The target was a flavin reductase like domain-containing protein.

Its sequence: MTPHPGLGHVPAGQDGEAYARLRRRVLWSMPTGLYVVGSRAGGTRNLMTLSWASQLSLEPKLVGISVERQALTHRLVADGGVFSLCLIDRHDRAMVRKFVKPLSETEPVDPAAPVGSSLGGFAVHQESTGAPVLDQALAWLDCQVRQAVPVGTHTLFVGEVVDAGFATAEDTPVLRMEDTRMSYGG

The starting minibinder: GNGRLIYMLYNIFLDIIESNRMAKSDEEGLKSFKMFVEDSVDLLKDFGRKDLAEEFEKRAKEYENKPAEESADAAIDIAFDVIDILDEEN

Modelled complex:
Amino acid sequence: MTPHPGLGHVPAGQDGEAYARLRRRVLWSMPTGLYVVGSRAGGTRNLMTLSWASQLSLEPKLVGISVERQALTHRLVADGGVFSLCLIDRHDRAMVRKFVKPLSETEPVDPAAPVGSSLGGFAVHQESTGAPVLDQALAWLDCQVRQAVPVGTHTLFVGEVVDAGFATAEDTPVLRMEDTRMSYGG
Amino acid sequence: GNGRLIYMLYNIFLDIIESNRMAKSDEEGLKSFKMFVEDSVDLLKDFGRKDLAEEFEKRAKEYENKPAEESADAAIDIAFDVIDILDEEN
């Protein structure tokens, strides 16, 4: 893995480092969420955080996810043709921290658990596509890939939403804070 | 309110999560950690929160010579603490 990306394109007459810093500040101002993408191809599954996701179309209902080409998730989405997009609470520090570390190192062994009900220490289930869905997600979208567009370091996977839901247990104070969070996020 | 500042801090820290996942050496991880700290401190100062910027920098300095994974964990903890303070003020 390389250090921070290079300067990229710099407008004529600009100081490269100063401009790059300015550009990062602008990009960080763009509204984004915190998501976990679930993927599967054959017998392999993965969960990975990402922030670069958005709805792309009203009809059909399309969402896009931008996935780094070197990630396991990239291979699984490309080969398996499905993904889930799980909305998570960005204030859940325990969850966010688990995704900083390799999932296998933090996974406890539970011999009594149903087959396929755990992935990387997270409880998961499936909805329509077979992509793993976090049980603790606030909400989720289950998608079939319709298009994959290479875009620099990433691939934009365009998925049609074929199933969606809210977590039943998430009829909680987080949802009652929705006005504050919706104003904050968007 | 503090909403925009919180939002931008989240984006910086999401970048560090992805960068840390991709780092192939301790050196790469520490370089990413140092850039994350600098960007966060500068952002806090620009929003008039020199108090939080100084606390962020002071805590982060304890980790600049630690293994990169430990430094990254600390950076995330510090960022969440700052975000919690900003969120509670709003």

Every structure here was modeled rather than measured, and every verdict on binding is a prediction drawn from those models.

The first candidate carried M35E in the binder's second helix, where methionine rested against target H4. Predicted binding was essentially unchanged, and the starting design remained the current lead. Glutamate reached the same histidine, so that contact apparently did not require a hydrophobic side chain.

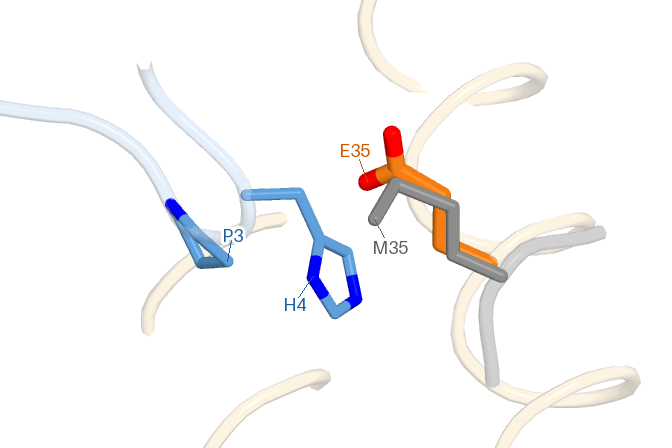
M35E beside target P3 and H4, with the old side chain in gray, the new one in orange and target residues in blue. The close-ups each come from a single predicted structure, whose polar contacts are dashed; the text follows the consensus of the predictions, so the two can differ.

Next came I17A, in the first helix, where isoleucine only grazed target T49, V96 and V100. This ranked better and became the current lead. Alanine just brushed V100, but the binder shifted: its F13 moved from target V96 to V100, its R21 formed a salt bridge with target E68, and its M22 met target T153. Removing bulk probably let the helix settle differently, although some other contacts were lost.

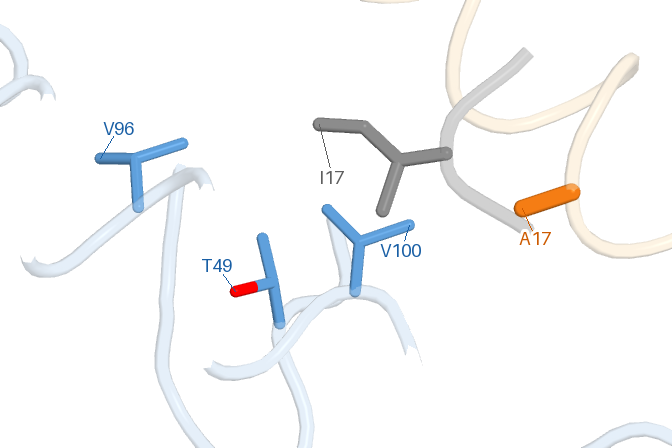
I17A with target T49, V96 and V100.

On that background, L14E replaced a first-helix leucine in light contact with target L34, T49, S51 and V100. Predicted affinity was far lower, and the substitution was dropped. No reliable bound arrangement emerged, perhaps because a carboxylate is costly to bury among uncharged residues.

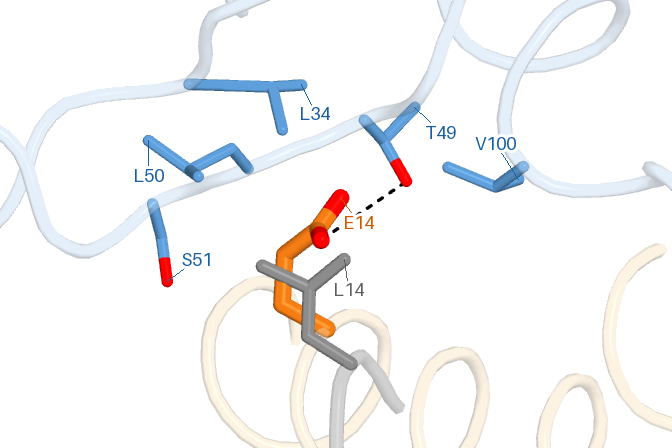
L14E among target L34, T49, L50, S51 and V100.

R4F changed an arginine near the start of the same helix that only skimmed target S29. The calculation strongly disfavored it and could not place the binder with confidence. So slight a contact did not explain the result, but arginine stayed.

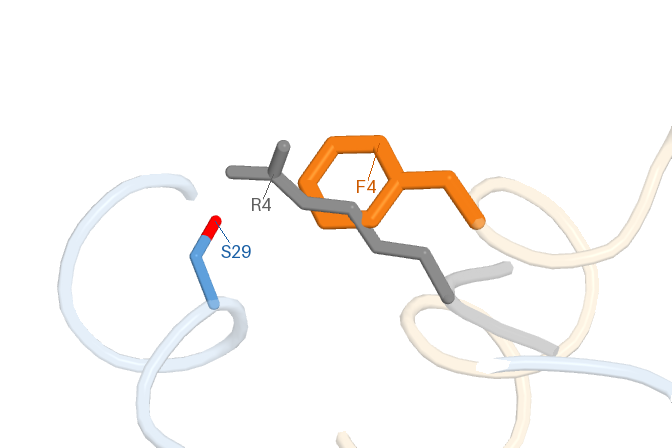
R4F next to target S29.

One candidate combined D39H and D42Y in the second helix with D77Y in the fourth. Binder D39 had paired with target R24 and leaned on W28, binder D42 lay near target R21 and R25, and binder D77 paired with target R97. The trio ranked far worse, gave no dependable complex and was set aside. Stripping three acids from an arginine-rich interface was a plausible cause, though no single substitution could be blamed.

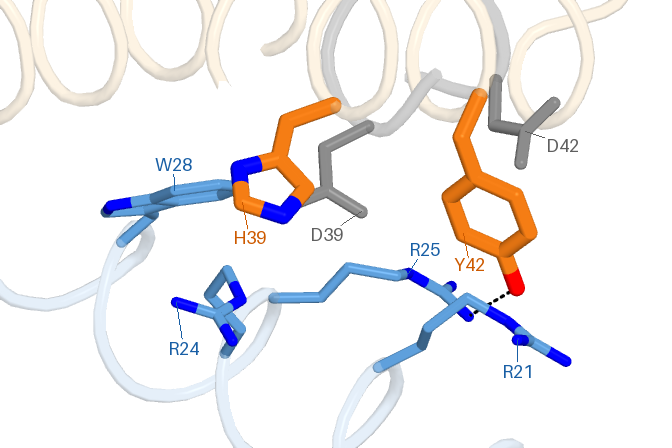
D39H and D42Y facing target R21, R24, R25 and W28.

Y10G removed a first-helix tyrosine that lay against target L34 and R90 and hydrogen-bonded to R93 and the R90 backbone. Predicted binding was sharply reduced, with no convincing placement, so tyrosine was kept. Glycine offers no side chain for those contacts, and its flexibility may also have loosened the helix.

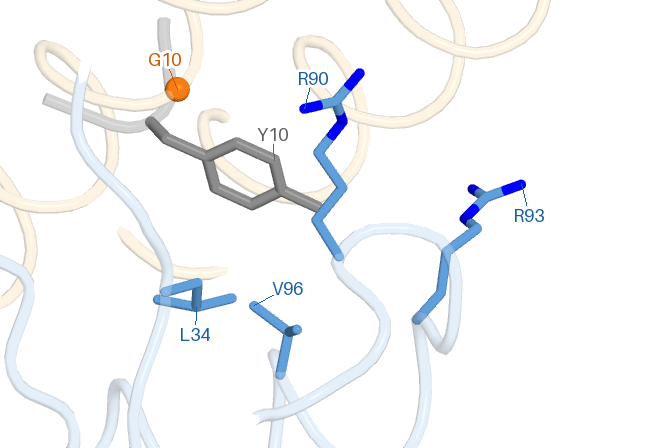
Y10G with target L34, R90, R93 and V96.

In the fourth helix, D84S replaced an aspartate salt-bridged to target R93. This was predicted to diminish binding greatly and was not retained. Serine found no lasting partner, and the binder shifted, gaining contacts with target L34, V96 and V100 while losing others with R24, W28 and T153. The charge pair may have helped hold the whole binder in position.

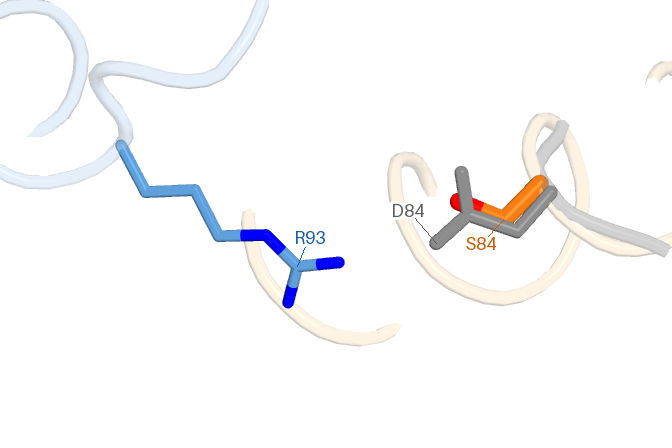
D84S near target R93, with the earlier binder superimposed on the new pose.

A17L revisited the binder alanine at the edge of target V100. It ranked worse, and alanine stayed. Leucine made fuller contact with V100, but binder F13 lost its hold there and binder F36 left target W28. With isoleucine and leucine both behind alanine, this position seemed to suit a small residue.

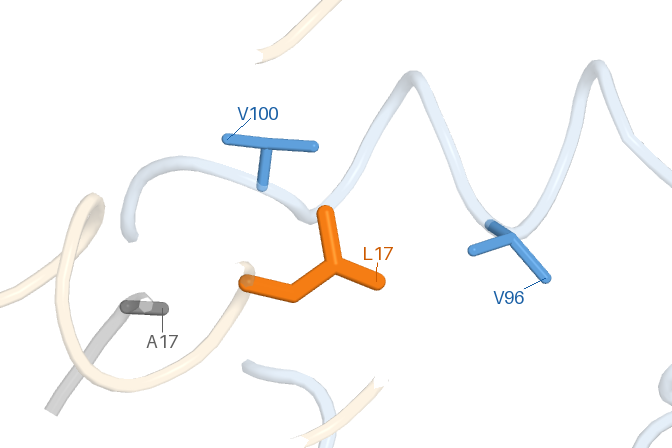
A17L beside target V96 and V100.

D15L exchanged a first-helix aspartate that hydrogen-bonded to target W28. Predicted affinity fell steeply, and the current lead stood. The model offered no trustworthy complex to inspect, but leucine cannot accept a hydrogen bond from the tryptophan ring, which may have been the problem.

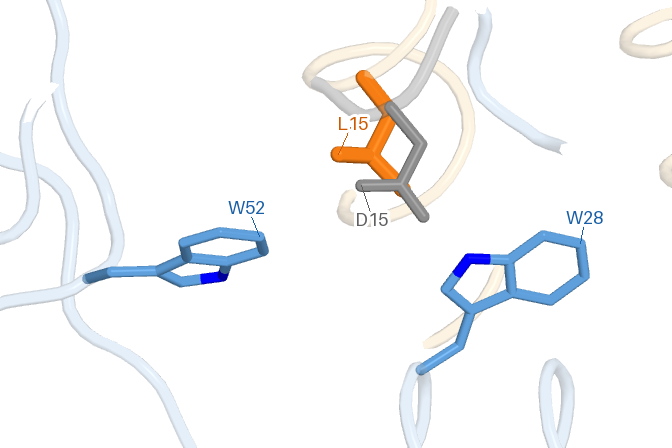
D15L with target W28 and W52.

F80M altered a fourth-helix phenylalanine nestled against target R93, V96 and R97. The ranking hardly moved, so phenylalanine remained. Methionine still lay against V96 and R97, and its backbone hydrogen-bonded to R97, suggesting that a flexible hydrophobic chain could stand in for the ring.

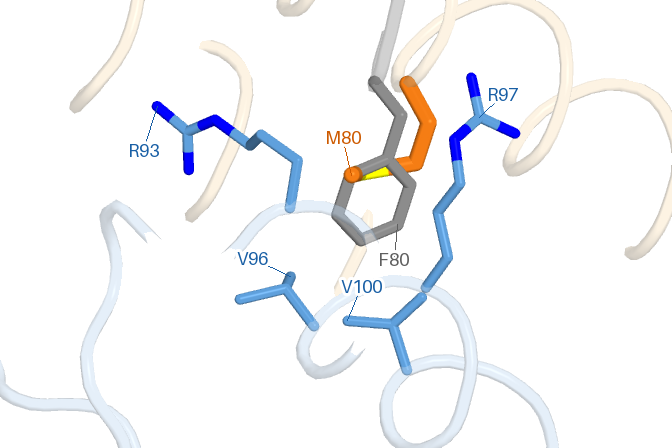
F80M against target R93, V96, R97 and V100.

Then Y7H, N11Q and E18I arrived together in the first helix. The tyrosine had touched target Y184, the asparagine had lain against target W28 and bonded to its backbone, and the glutamate had sat against target E68 while hydrogen-bonding to H154. The combination was predicted to boost binding, and all three entered the current lead.

Histidine now hydrogen-bonded to the target backbone at W28 and M30 and touched T32. Glutamine stayed against target W28 and bonded to T32 and S51, while isoleucine met target E68 without bringing a second negative charge. Better-placed hydrogen bonds and less repulsion could both have contributed, but their shares could not be separated.

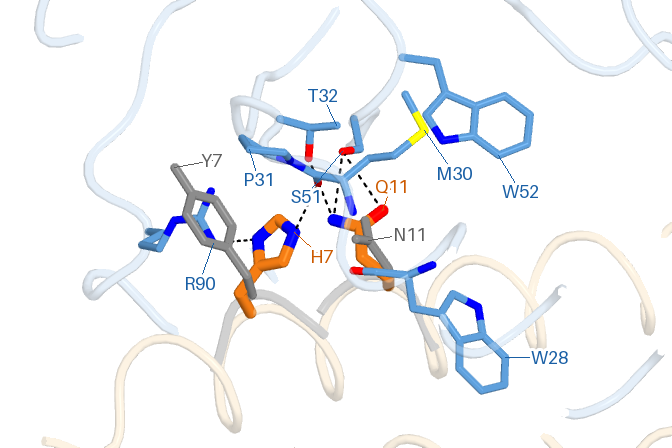
Y7H and N11Q with target residues including W28, M30, T32 and S51.

F13I followed, at a first-helix phenylalanine resting on target V100. Predicted binding was improved, making this the current lead. Isoleucine kept that contact, while binder F80 also reached target V100 and binder I83 met target R93. The smaller hydrophobic side chain probably made room for the fourth helix to close in.

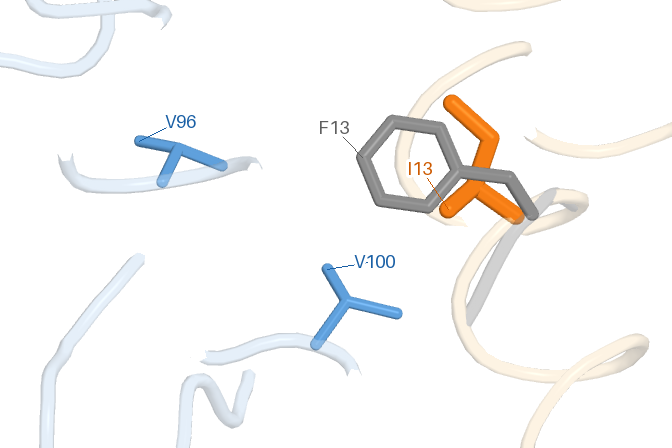
F13I beside target V96 and V100.

F36Y added a hydroxyl to a second-helix ring lying against target W28. Predicted affinity was about the same, and phenylalanine was retained. Tyrosine preserved the contact, so the hydroxyl seemed to add little, while binder Y10 lost its packing against target R90.

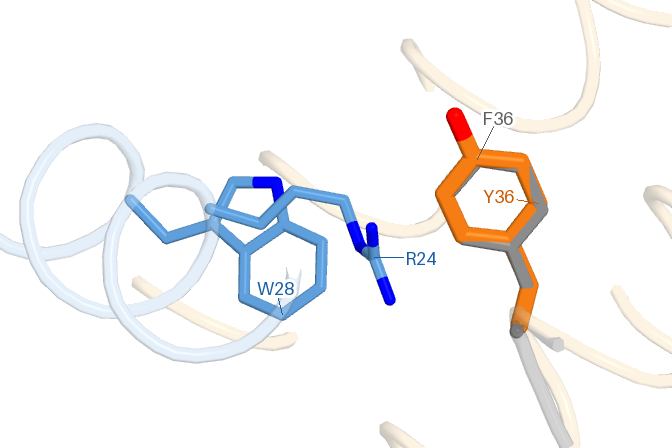
F36Y with target R24 and W28.

D39L changed, on its own, the binder aspartate that paired with target R24 and touched W28. The calculation disfavored it, and aspartate stayed. Leucine contacted target R21 and W28, but that packing apparently did not repay the lost salt bridge.

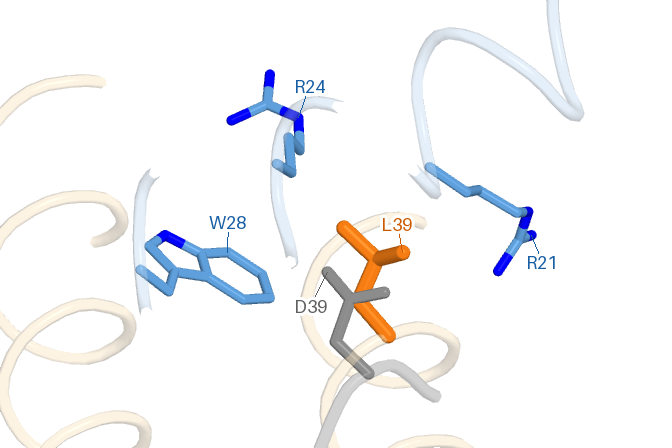
D39L among target R21, R24 and W28.

D15E lengthened the binder acid hydrogen-bonded to target W28. Predicted binding held roughly level, leaving the current lead in place. Glutamate kept the bond. Set beside the leucine result, this suggested that an acceptor mattered here more than its exact reach.

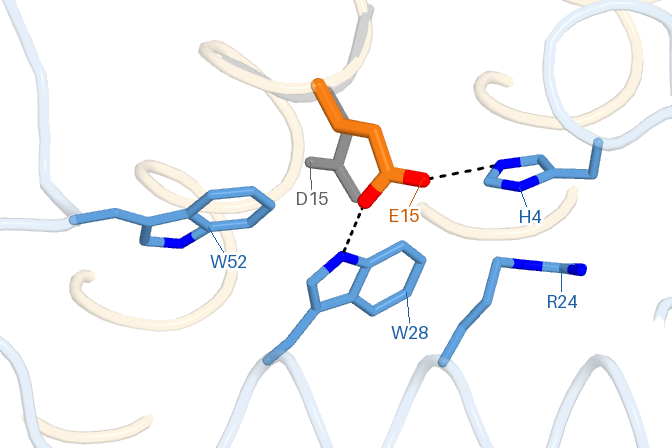
D15E with target H4, R24, W28 and W52.

Another candidate joined Y10T with D42E and L43K in the second helix. The tyrosine had contacted target L34, R90 and V96, the aspartate had paired with target R21, and the leucine had leaned on target R25. It ranked much worse and was discarded. Threonine reached only L34, glutamate kept the salt bridge, and lysine put a positive charge beside R25. Lost aromatic packing and new repulsion were both plausible causes, and the former echoed Y10G.

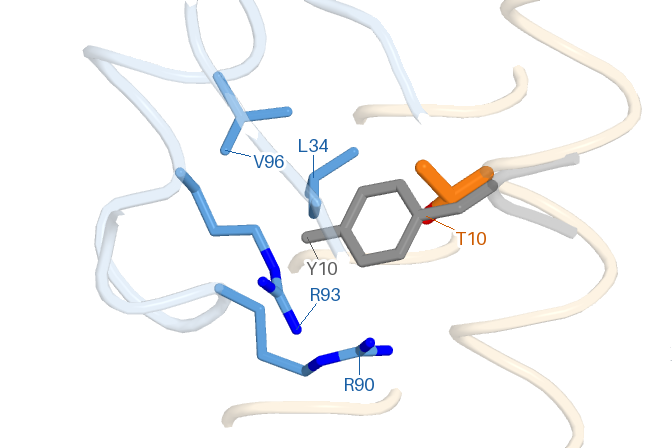
Y10T with target L34, R90, R93 and V96.

F80Y modified the binder ring that by now touched target R93, V96, R97 and V100. Predicted affinity was lower, so phenylalanine stayed. Tyrosine held only V96 and R97, binder D81 lost its salt bridge to target R97, and binder I83 and D87 no longer packed against target R93. Since methionine had been tolerated in an earlier background, the added length or polarity of the hydroxyl was the likelier difficulty.

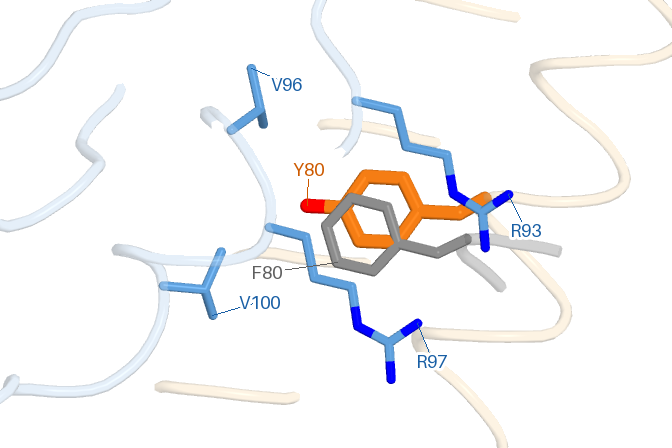
F80Y against target R93, V96, R97 and V100.

The best design overall was therefore the F13I candidate, which also carried Y7H, N11Q, I17A and E18I. It ranked far better than the start, and its interface was modeled with confidence.

Its sequence: GNGRLIHMLYQIILDIAISNRMAKSDEEGLKSFKMFVEDSVDLLKDFGRKDLAEEFEKRAKEYENKPAEESADAAIDIAFDVIDILDEEN

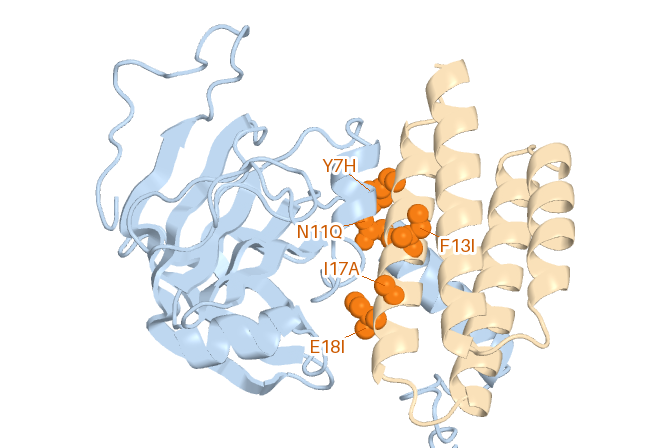
The whole final complex, with the target in pale blue, the binder in pale orange and side chains that differ from the start as orange spheres.

So what did this target want from a binder? Along the first helix, the predictions favored tyrosine at 10, leucine at 14, a compact hydrophobic residue at 13, a small one at 17, and a hydrogen-bond acceptor at 15 for target W28. Histidine at 7, glutamine at 11 and isoleucine at 18 were favored as a set. On the second and fourth helices, they favored acids facing the target's arginines, especially at binder positions 39 and 84, and a nonpolar side chain at 80, while either phenylalanine or tyrosine served at 36.

The calculations argued against removing those acids, putting negative charge at 14, shrinking 10, crowding 17, making 15 hydrophobic or adding a hydroxyl at 80. Less certainly, they also argued against placing a positive charge beside target R25, and they preferred arginine to phenylalanine at binder position 4 for reasons the contacts did not reveal.